Q: Which surface of the target does the binder cover?

A: The target is an Ig-like domain-containing protein from Eubacteriales, possibly just one domain of it. A 90-residue minibinder covers several strands and an adjoining loop, where hydrophobic side chains lie among polar and charged ones. All structures and binding outcomes here are computational estimates, not measurements.

Q: Here is the target: MKILMKSVDMICLNSFDGAITPIKFRWCEDGQEPKIIRIDRILDQKTEKLAGNLMLVFTVQSIINNVERIFEMKYEVKSYKWYLYKL

And the starting binder: GILFFRLVTVDGKPVLIGSEDEKEKKLAEAKAEEMLEMLGDDYDEDEYILALNAKKDENGDLVFQTALFNVEDVEKGKFKFFNKPIKIVN

A model of the two together, with the target as the first chain:
Amino acid sequence: MKILMKSVDMICLNSFDGAITPIKFRWCEDGQEPKIIRIDRILDQKTEKLAGNLMLVFTVQSIINNVERIFEMKYEVKSYKWYLYKL
Amino acid sequence: GILFFRLVTVDGKPVLIGSEDEKEKKLAEAKAEEMLEMLGDDYDEDEYILALNAKKDENGDLVFQTALFNVEDVEKGKFKFFNKPIKIVN
Repeated sequence: MKILMKSVDMICLNSFDGAITPIKFRWCEDGQEPKIIRIDRILDQKTEKLAGNLMLVFTVQSIINNVERIFEMKYEVKSYKWYLYKL
Repeated sequence: GILFFRLVTVDGKPVLIGSEDEKEKKLAEAKAEEMLEMLGDDYDEDEYILALNAKKDENGDLVFQTALFNVEDVEKGKFKFFNKPIKIVN
């Protein structure tokens, strides 16, 4: 498992009941064309809070390079930034 | 300032709702075009709206939240961008 913490563009579905569902993100590996990666399943969600910085941590499943992968993504609430954290 | 961009298709054109600042509008439009390309054809435009919200970071640069909302919820005024922890829905 590889720790990245790279910023990505994410589209989320926001529901009225307060749920946030990450849907798709754009991932660009160094020297390669950007890829759009669909999130097929959310396996876990937890909250991290350090010194007032609130992060949502999602464990998700996607197909990346034709292989199913389980990995972590983070949402930094105060900055509006999504990160690919562990791949 | 919060910017809101609601995609309402009239003759294939998005409608920007929010700031009247021309620079902020252009940045929001560029971001919206980027996110629409990423969204692709996977979501029914009659059922969902892609929305943007914005604020300035510590450097004065715009940062955006992008979220997909159900059209019916938006028409009823039932939407908000996430800014608090929520539980898993699946």

How are swaps compared?

A: Each trial alters the baseline, the best binder so far. Residues belong to the binder unless labelled as the target's.

Q: What does M38E/L68W do?

A: M38, in the first helix, rests against target D9, M10, I11, K24, F25 and I36. L68, in the fourth strand, pairs its backbone with target C12 and N14 and touches target L13. The variant underperforms badly in silico, with no reliable placement. Burying a charge or crowding the paired strands could each be responsible.

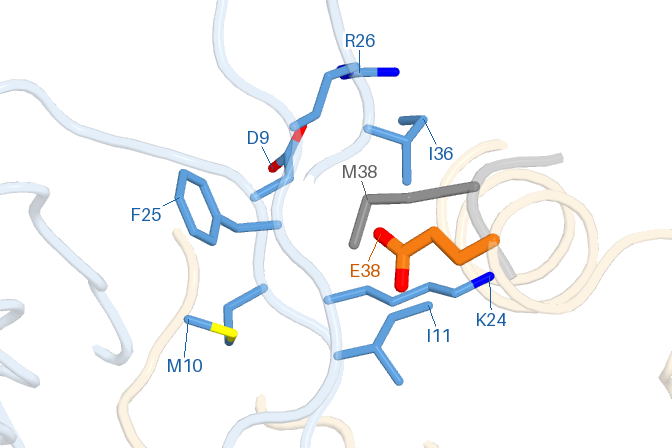
M38E is overlaid on the earlier pose near target I11, F25 and I36, with the old side chain gray, the new orange and target residues blue. These views use one predicted model apiece and draw its polar contacts as dashes; only those that persist from model to model count as bonds in the text.

Q: And Q65F/L68N?

A: Along the strand from L68, Q65 hydrogen-bonds to target Y75 and contacts target Y80. These swaps are predicted to destabilize the complex greatly. No dependable pose emerges, perhaps because glutamine's hydrogen bond or leucine's hydrophobic surface is needed.

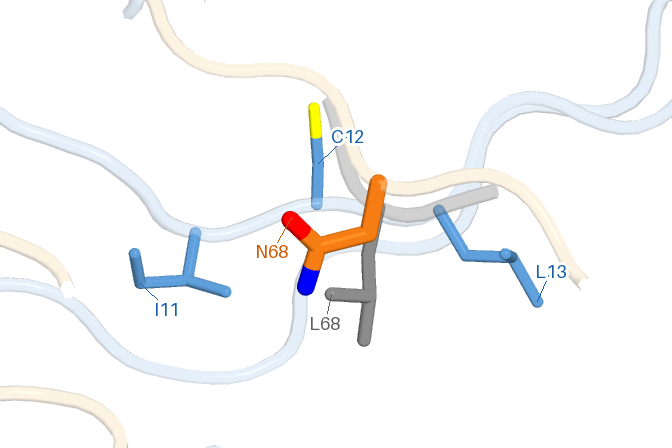
L68N is shown beside target I11, C12 and L13.

Q: What about K78N/N83G?

A: Both are loop positions: K78 lies against target F16, while N83 has no consistent partner. The pair outperforms in silico and becomes the baseline. N78 only grazes target F16 and G83 target G18, but D73 and K80 now meet those residues, respectively. Glycine's flexibility may help the loop settle.

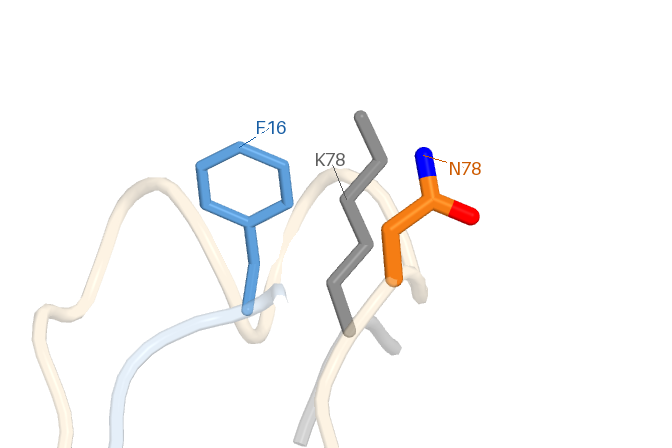
K78N appears next to target F16.

Q: How does M38G/A54G fare?

A: M38 covers the patch around target I11, F25 and I36; A54, in the third strand, makes no lasting contact. The computed complex is strongly destabilized, leaving the pose uncertain. Glycine removes packing surface and may loosen both helix and strand.

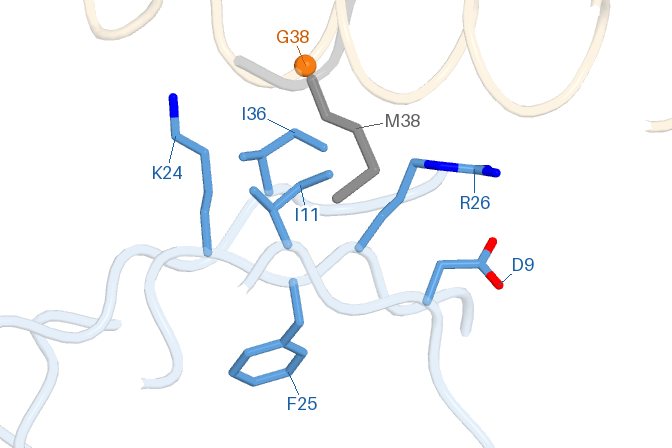
M38G is shown with target I11, F25 and I36.

Q: What happens with E24D/F69L?

A: E24, in the first helix, is off the interface, and F69, in the fourth strand, leans on target N14. The swaps are predicted to stabilize the complex and are kept. L69 retains that contact, while A67 gains target C12 and L68 gains target I11. A smaller residue at 69 may let the strands fit closer.

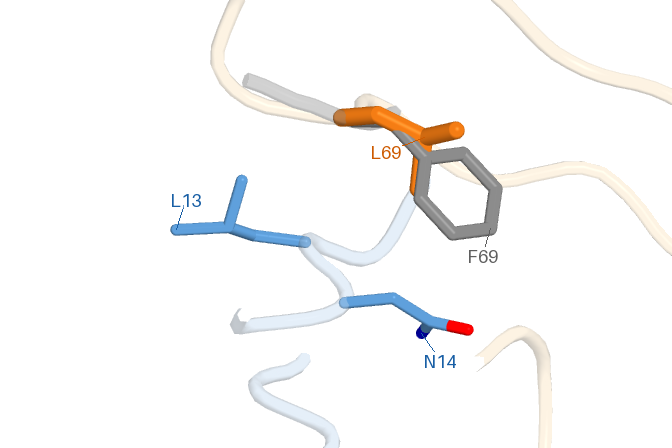
F69L sits beside target L13 and N14.

Q: And F64Y/V71K?

A: F64, in the fourth strand, brushes target Y80; V71, in the second helix, has no regular partner. This variant outperforms in silico and carries forward. Neither new side chain adds contacts, but T66 pairs its backbone with target C12, and L68 trades target I11 for target I23. Any benefit seems indirect.

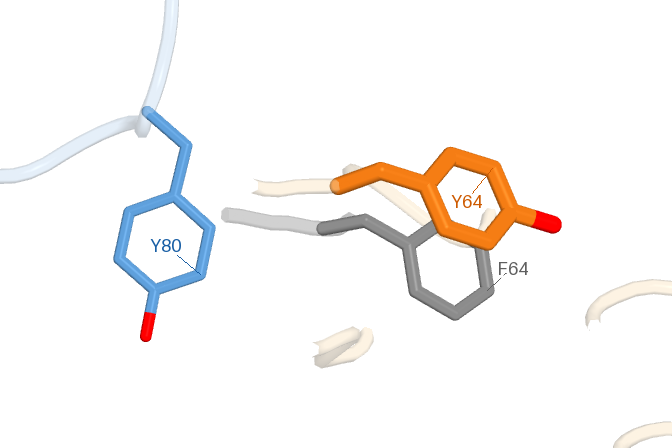
F64Y is drawn with target Y80.

Q: What comes of N53F/D73L?

A: N53, in the third strand, hydrogen-bonds to target Y80, and D73, in the second helix, touches target F16. The pair underperforms in silico. L73 keeps its contact, but F53 loses its partner and F82 lets go of target C12 and N14. The added hydrophobicity apparently cannot repay those losses.

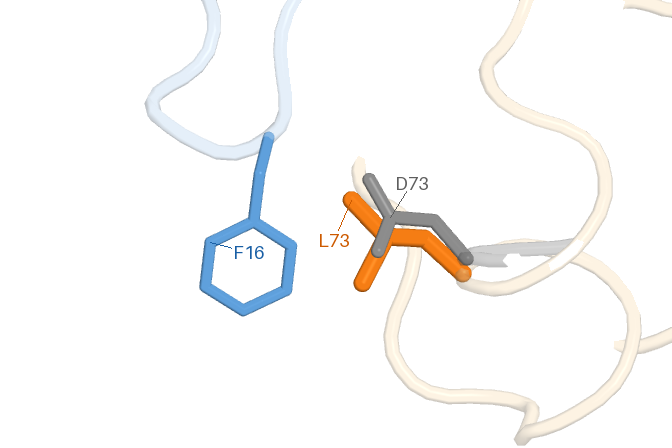
D73L appears alongside target F16.

Q: How about T66A/F79I?

A: T66 makes the backbone pairing with target C12, and loop residue F79 skims target F16. Predicted stabilization makes this the new baseline. A66 preserves the pairing, I79 lightly meets target N14, and target K81 gains a salt bridge from D57 and packing from V63. Those additions may explain the gain, though neither swap is isolated.

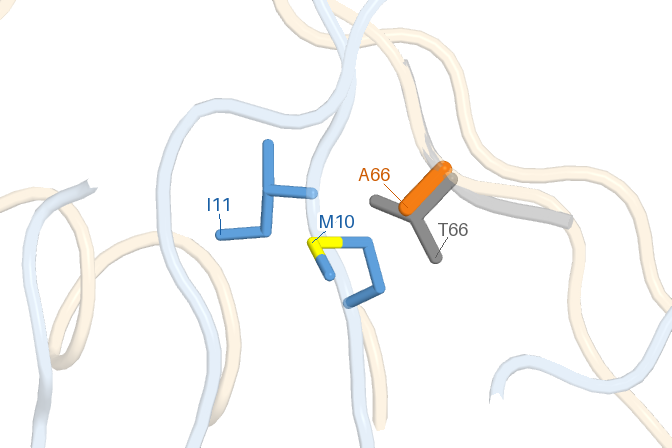
T66A is shown near target M10 and I11.

Q: What does M38L/A66V do?

A: M38 contacts target I11, F25, R26 and I36, while A66 pairs with target C12. In silico, the variant underperforms. L38 keeps much of the packing, but V66 loses the backbone bond, and the contacts with target K81 disappear. Valine may disturb the strand, although branching alone cannot explain this, since threonine made the bond.

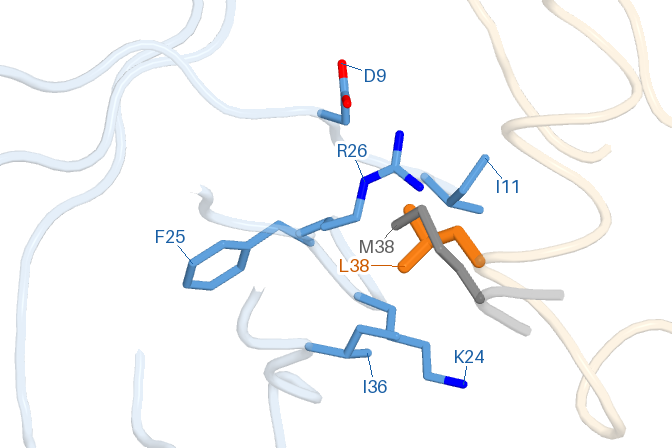
M38L is drawn among target I11, K24, F25 and I36.

Q: And L39A/L68I?

A: L39, in the first helix, touches target I11 and bonds through its backbone to target K24. L68 pairs with the target strand and contacts target I23. A large destabilization is predicted. A39 loses target I11; I68 keeps the pairing but shifts to target I11 and L13. Q65's bond to target Y75 also goes. Lost helix packing and a reshaped strand residue may both contribute.

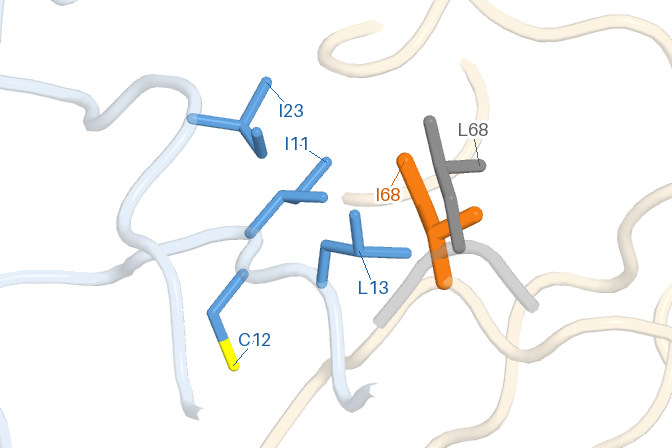
L68I appears with target I11, C12, L13 and I23.

Q: What about K55V/L69F?

A: K55, in the third strand, lies against target Y80, and L69 against target N14. This pair underperforms by a wide margin in silico. V55 merely brushes target S79 and K81, and D57's salt bridge vanishes, while F69 still meets target N14. Valine may be too short, and restoring phenylalanine may undo an earlier gain.

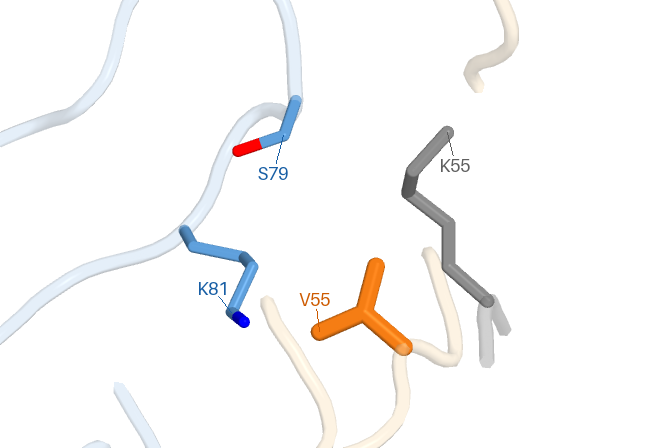
K55V is shown near target S79 and K81, with the old binder overlaid on the new pose.

Q: How does L39F/K55M fare?

A: L39 rests on target I11, and K55 on target Y80. The swaps are predicted to destabilize the complex severely. M55 keeps its partner and F39 reaches target I11, K24 and F25, but M38 loses those same residues. The ring probably displaces its neighbour.

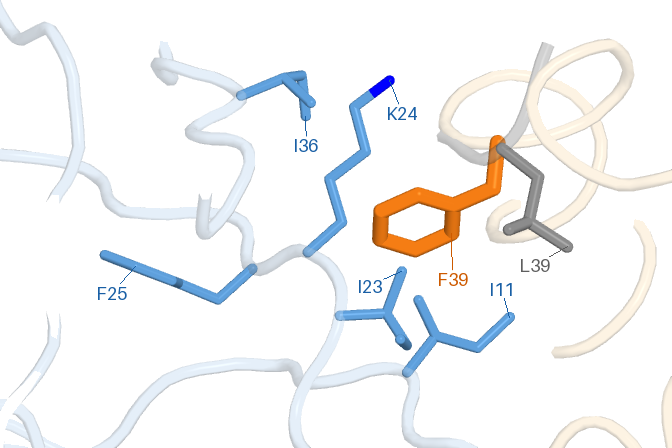
L39F is drawn beside target I11, K24 and F25.

Q: And L68S/G83N?

A: L68 joins the target strand and touches target I23, while G83 grazes target G18. The variant underperforms heavily in silico and cannot be placed reliably. Serine's small polar side chain may give up needed packing, and asparagine may restrict the loop.

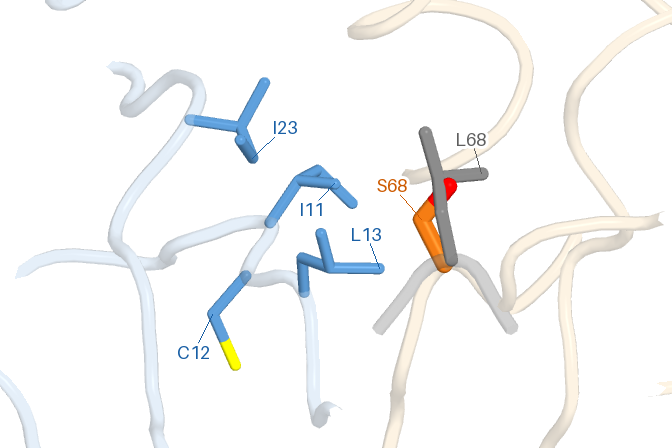
L68S appears near target I11, C12, L13 and I23.

Q: What follows from L50I/L69Y?

A: L50, in the third strand, just reaches target I11, and L69 contacts target N14. The modelled complex is greatly destabilized. Y69 adds a hydrogen bond to target N14, yet I50 loses contact, as do the salt bridges to target D9 and K81. A ring at 69 may fit less well, consistent with both phenylalanine comparisons.

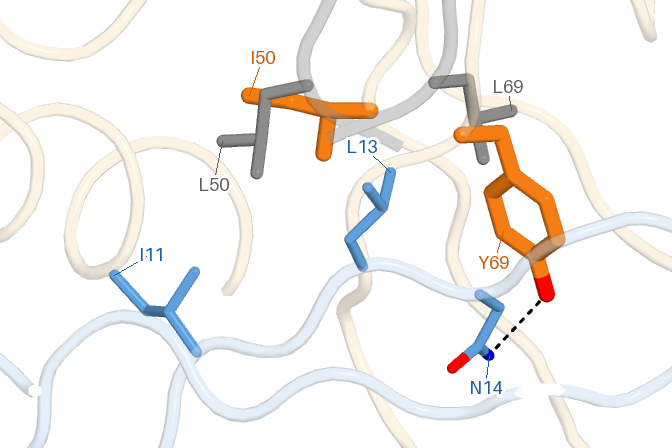
L69Y and L50I are shown with target I11, L13 and N14.

Q: What does K31R/L39A do?

A: K31, in the first helix, forms a salt bridge with target D9 near the like-charged target R26; L39 touches target I11. The pair underperforms in silico. R31 keeps both charge relationships, while A39 loses its packing and A66 its backbone pairing. Both trials containing L39A suggest that alanine is too small.

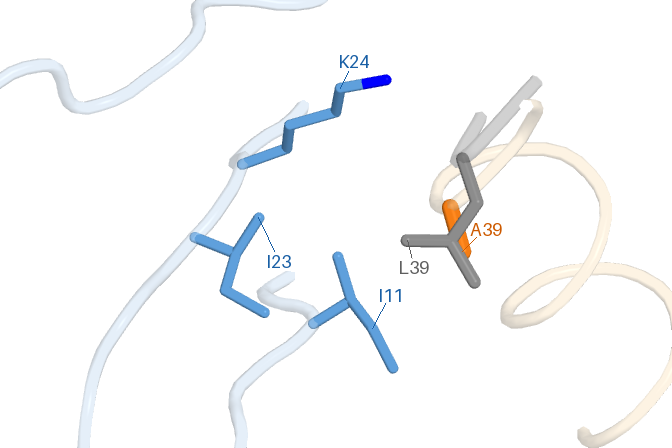
L39A sits near target I11, I23 and K24.

Q: And N70K/E75K?

A: Neither N70, in the fourth strand, nor E75, in the second helix, consistently touches the target. The variant outperforms in silico and becomes the baseline. Both lysines stay off the interface, though K76 now meets target F16. The contacts do not clearly explain the gain.

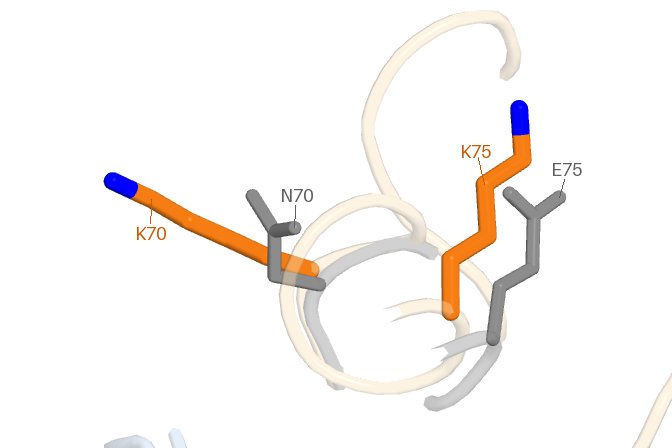
N70K and E75K are shown with no target residue close enough to draw.

Q: What about I79Y/K80L?

A: In the loop, I79 contacts target F16. K80 bonds through its backbone to target N14 and F16 and lies against target D17. Strong destabilization is predicted. Y79 keeps its packing and hydrogen-bonds to the backbone of target N14 and F16, but L80 disengages, and K31's salt bridge and Q65's hydrogen bond are lost. Lysine may suit this acidic target loop better than leucine.

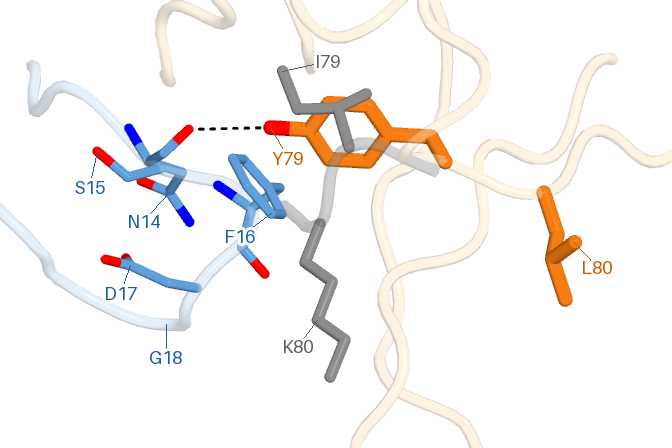
I79Y and K80L appear beside target N14, F16 and D17.

Q: Which design is best overall?

A: The one carrying E24D/F64Y/T66A/F69L/N70K/V71K/E75K/K78N/F79I/N83G, which far outperforms the start in silico.

Its sequence is: GILFFRLVTVDGKPVLIGSEDEKDKKLAEAKAEEMLEMLGDDYDEDEYILALNAKKDENGDLVYQAALLKKEDVKKGNIKFFGKPIKIVN

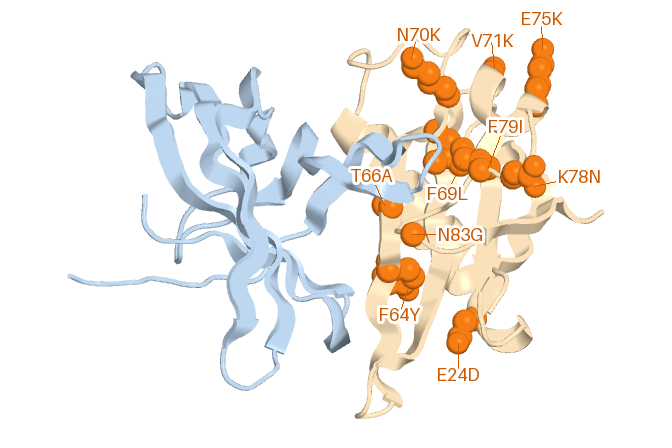
The whole final complex shows the target in pale blue and the binder in pale orange, with side chains changed from the start as orange spheres.

Q: What does this target want from a binder?

A: The predictions favor a strand whose backbone pairs with target C12 and N14, with alanine at 66 and leucine at 68 and 69. Beside it, they favor medium-sized hydrophobic helix residues: M38 over target I11, F25 and I36, and L39 on target I11. K31 and D42 flank these with salt bridges to target D9 and K24.

Elsewhere, K55's long side chain, V63 and Q65 meet target Y80, and Q65's amide bonds to target Y75. D73, K76 and I79 surround target F16, K80 and flexible G83 make backbone bonds to the target loop, and F82's ring covers target C12, I20 and Y75.

The predictions disfavor charge or glycine at 38, alanine or a ring at 39, polar, bulky or beta-branched replacements at 68, aromatics at 69, and replacing the lysines at 55 and 80 with hydrophobic residues. Because every swap comes paired with another, each single-position preference remains an inference.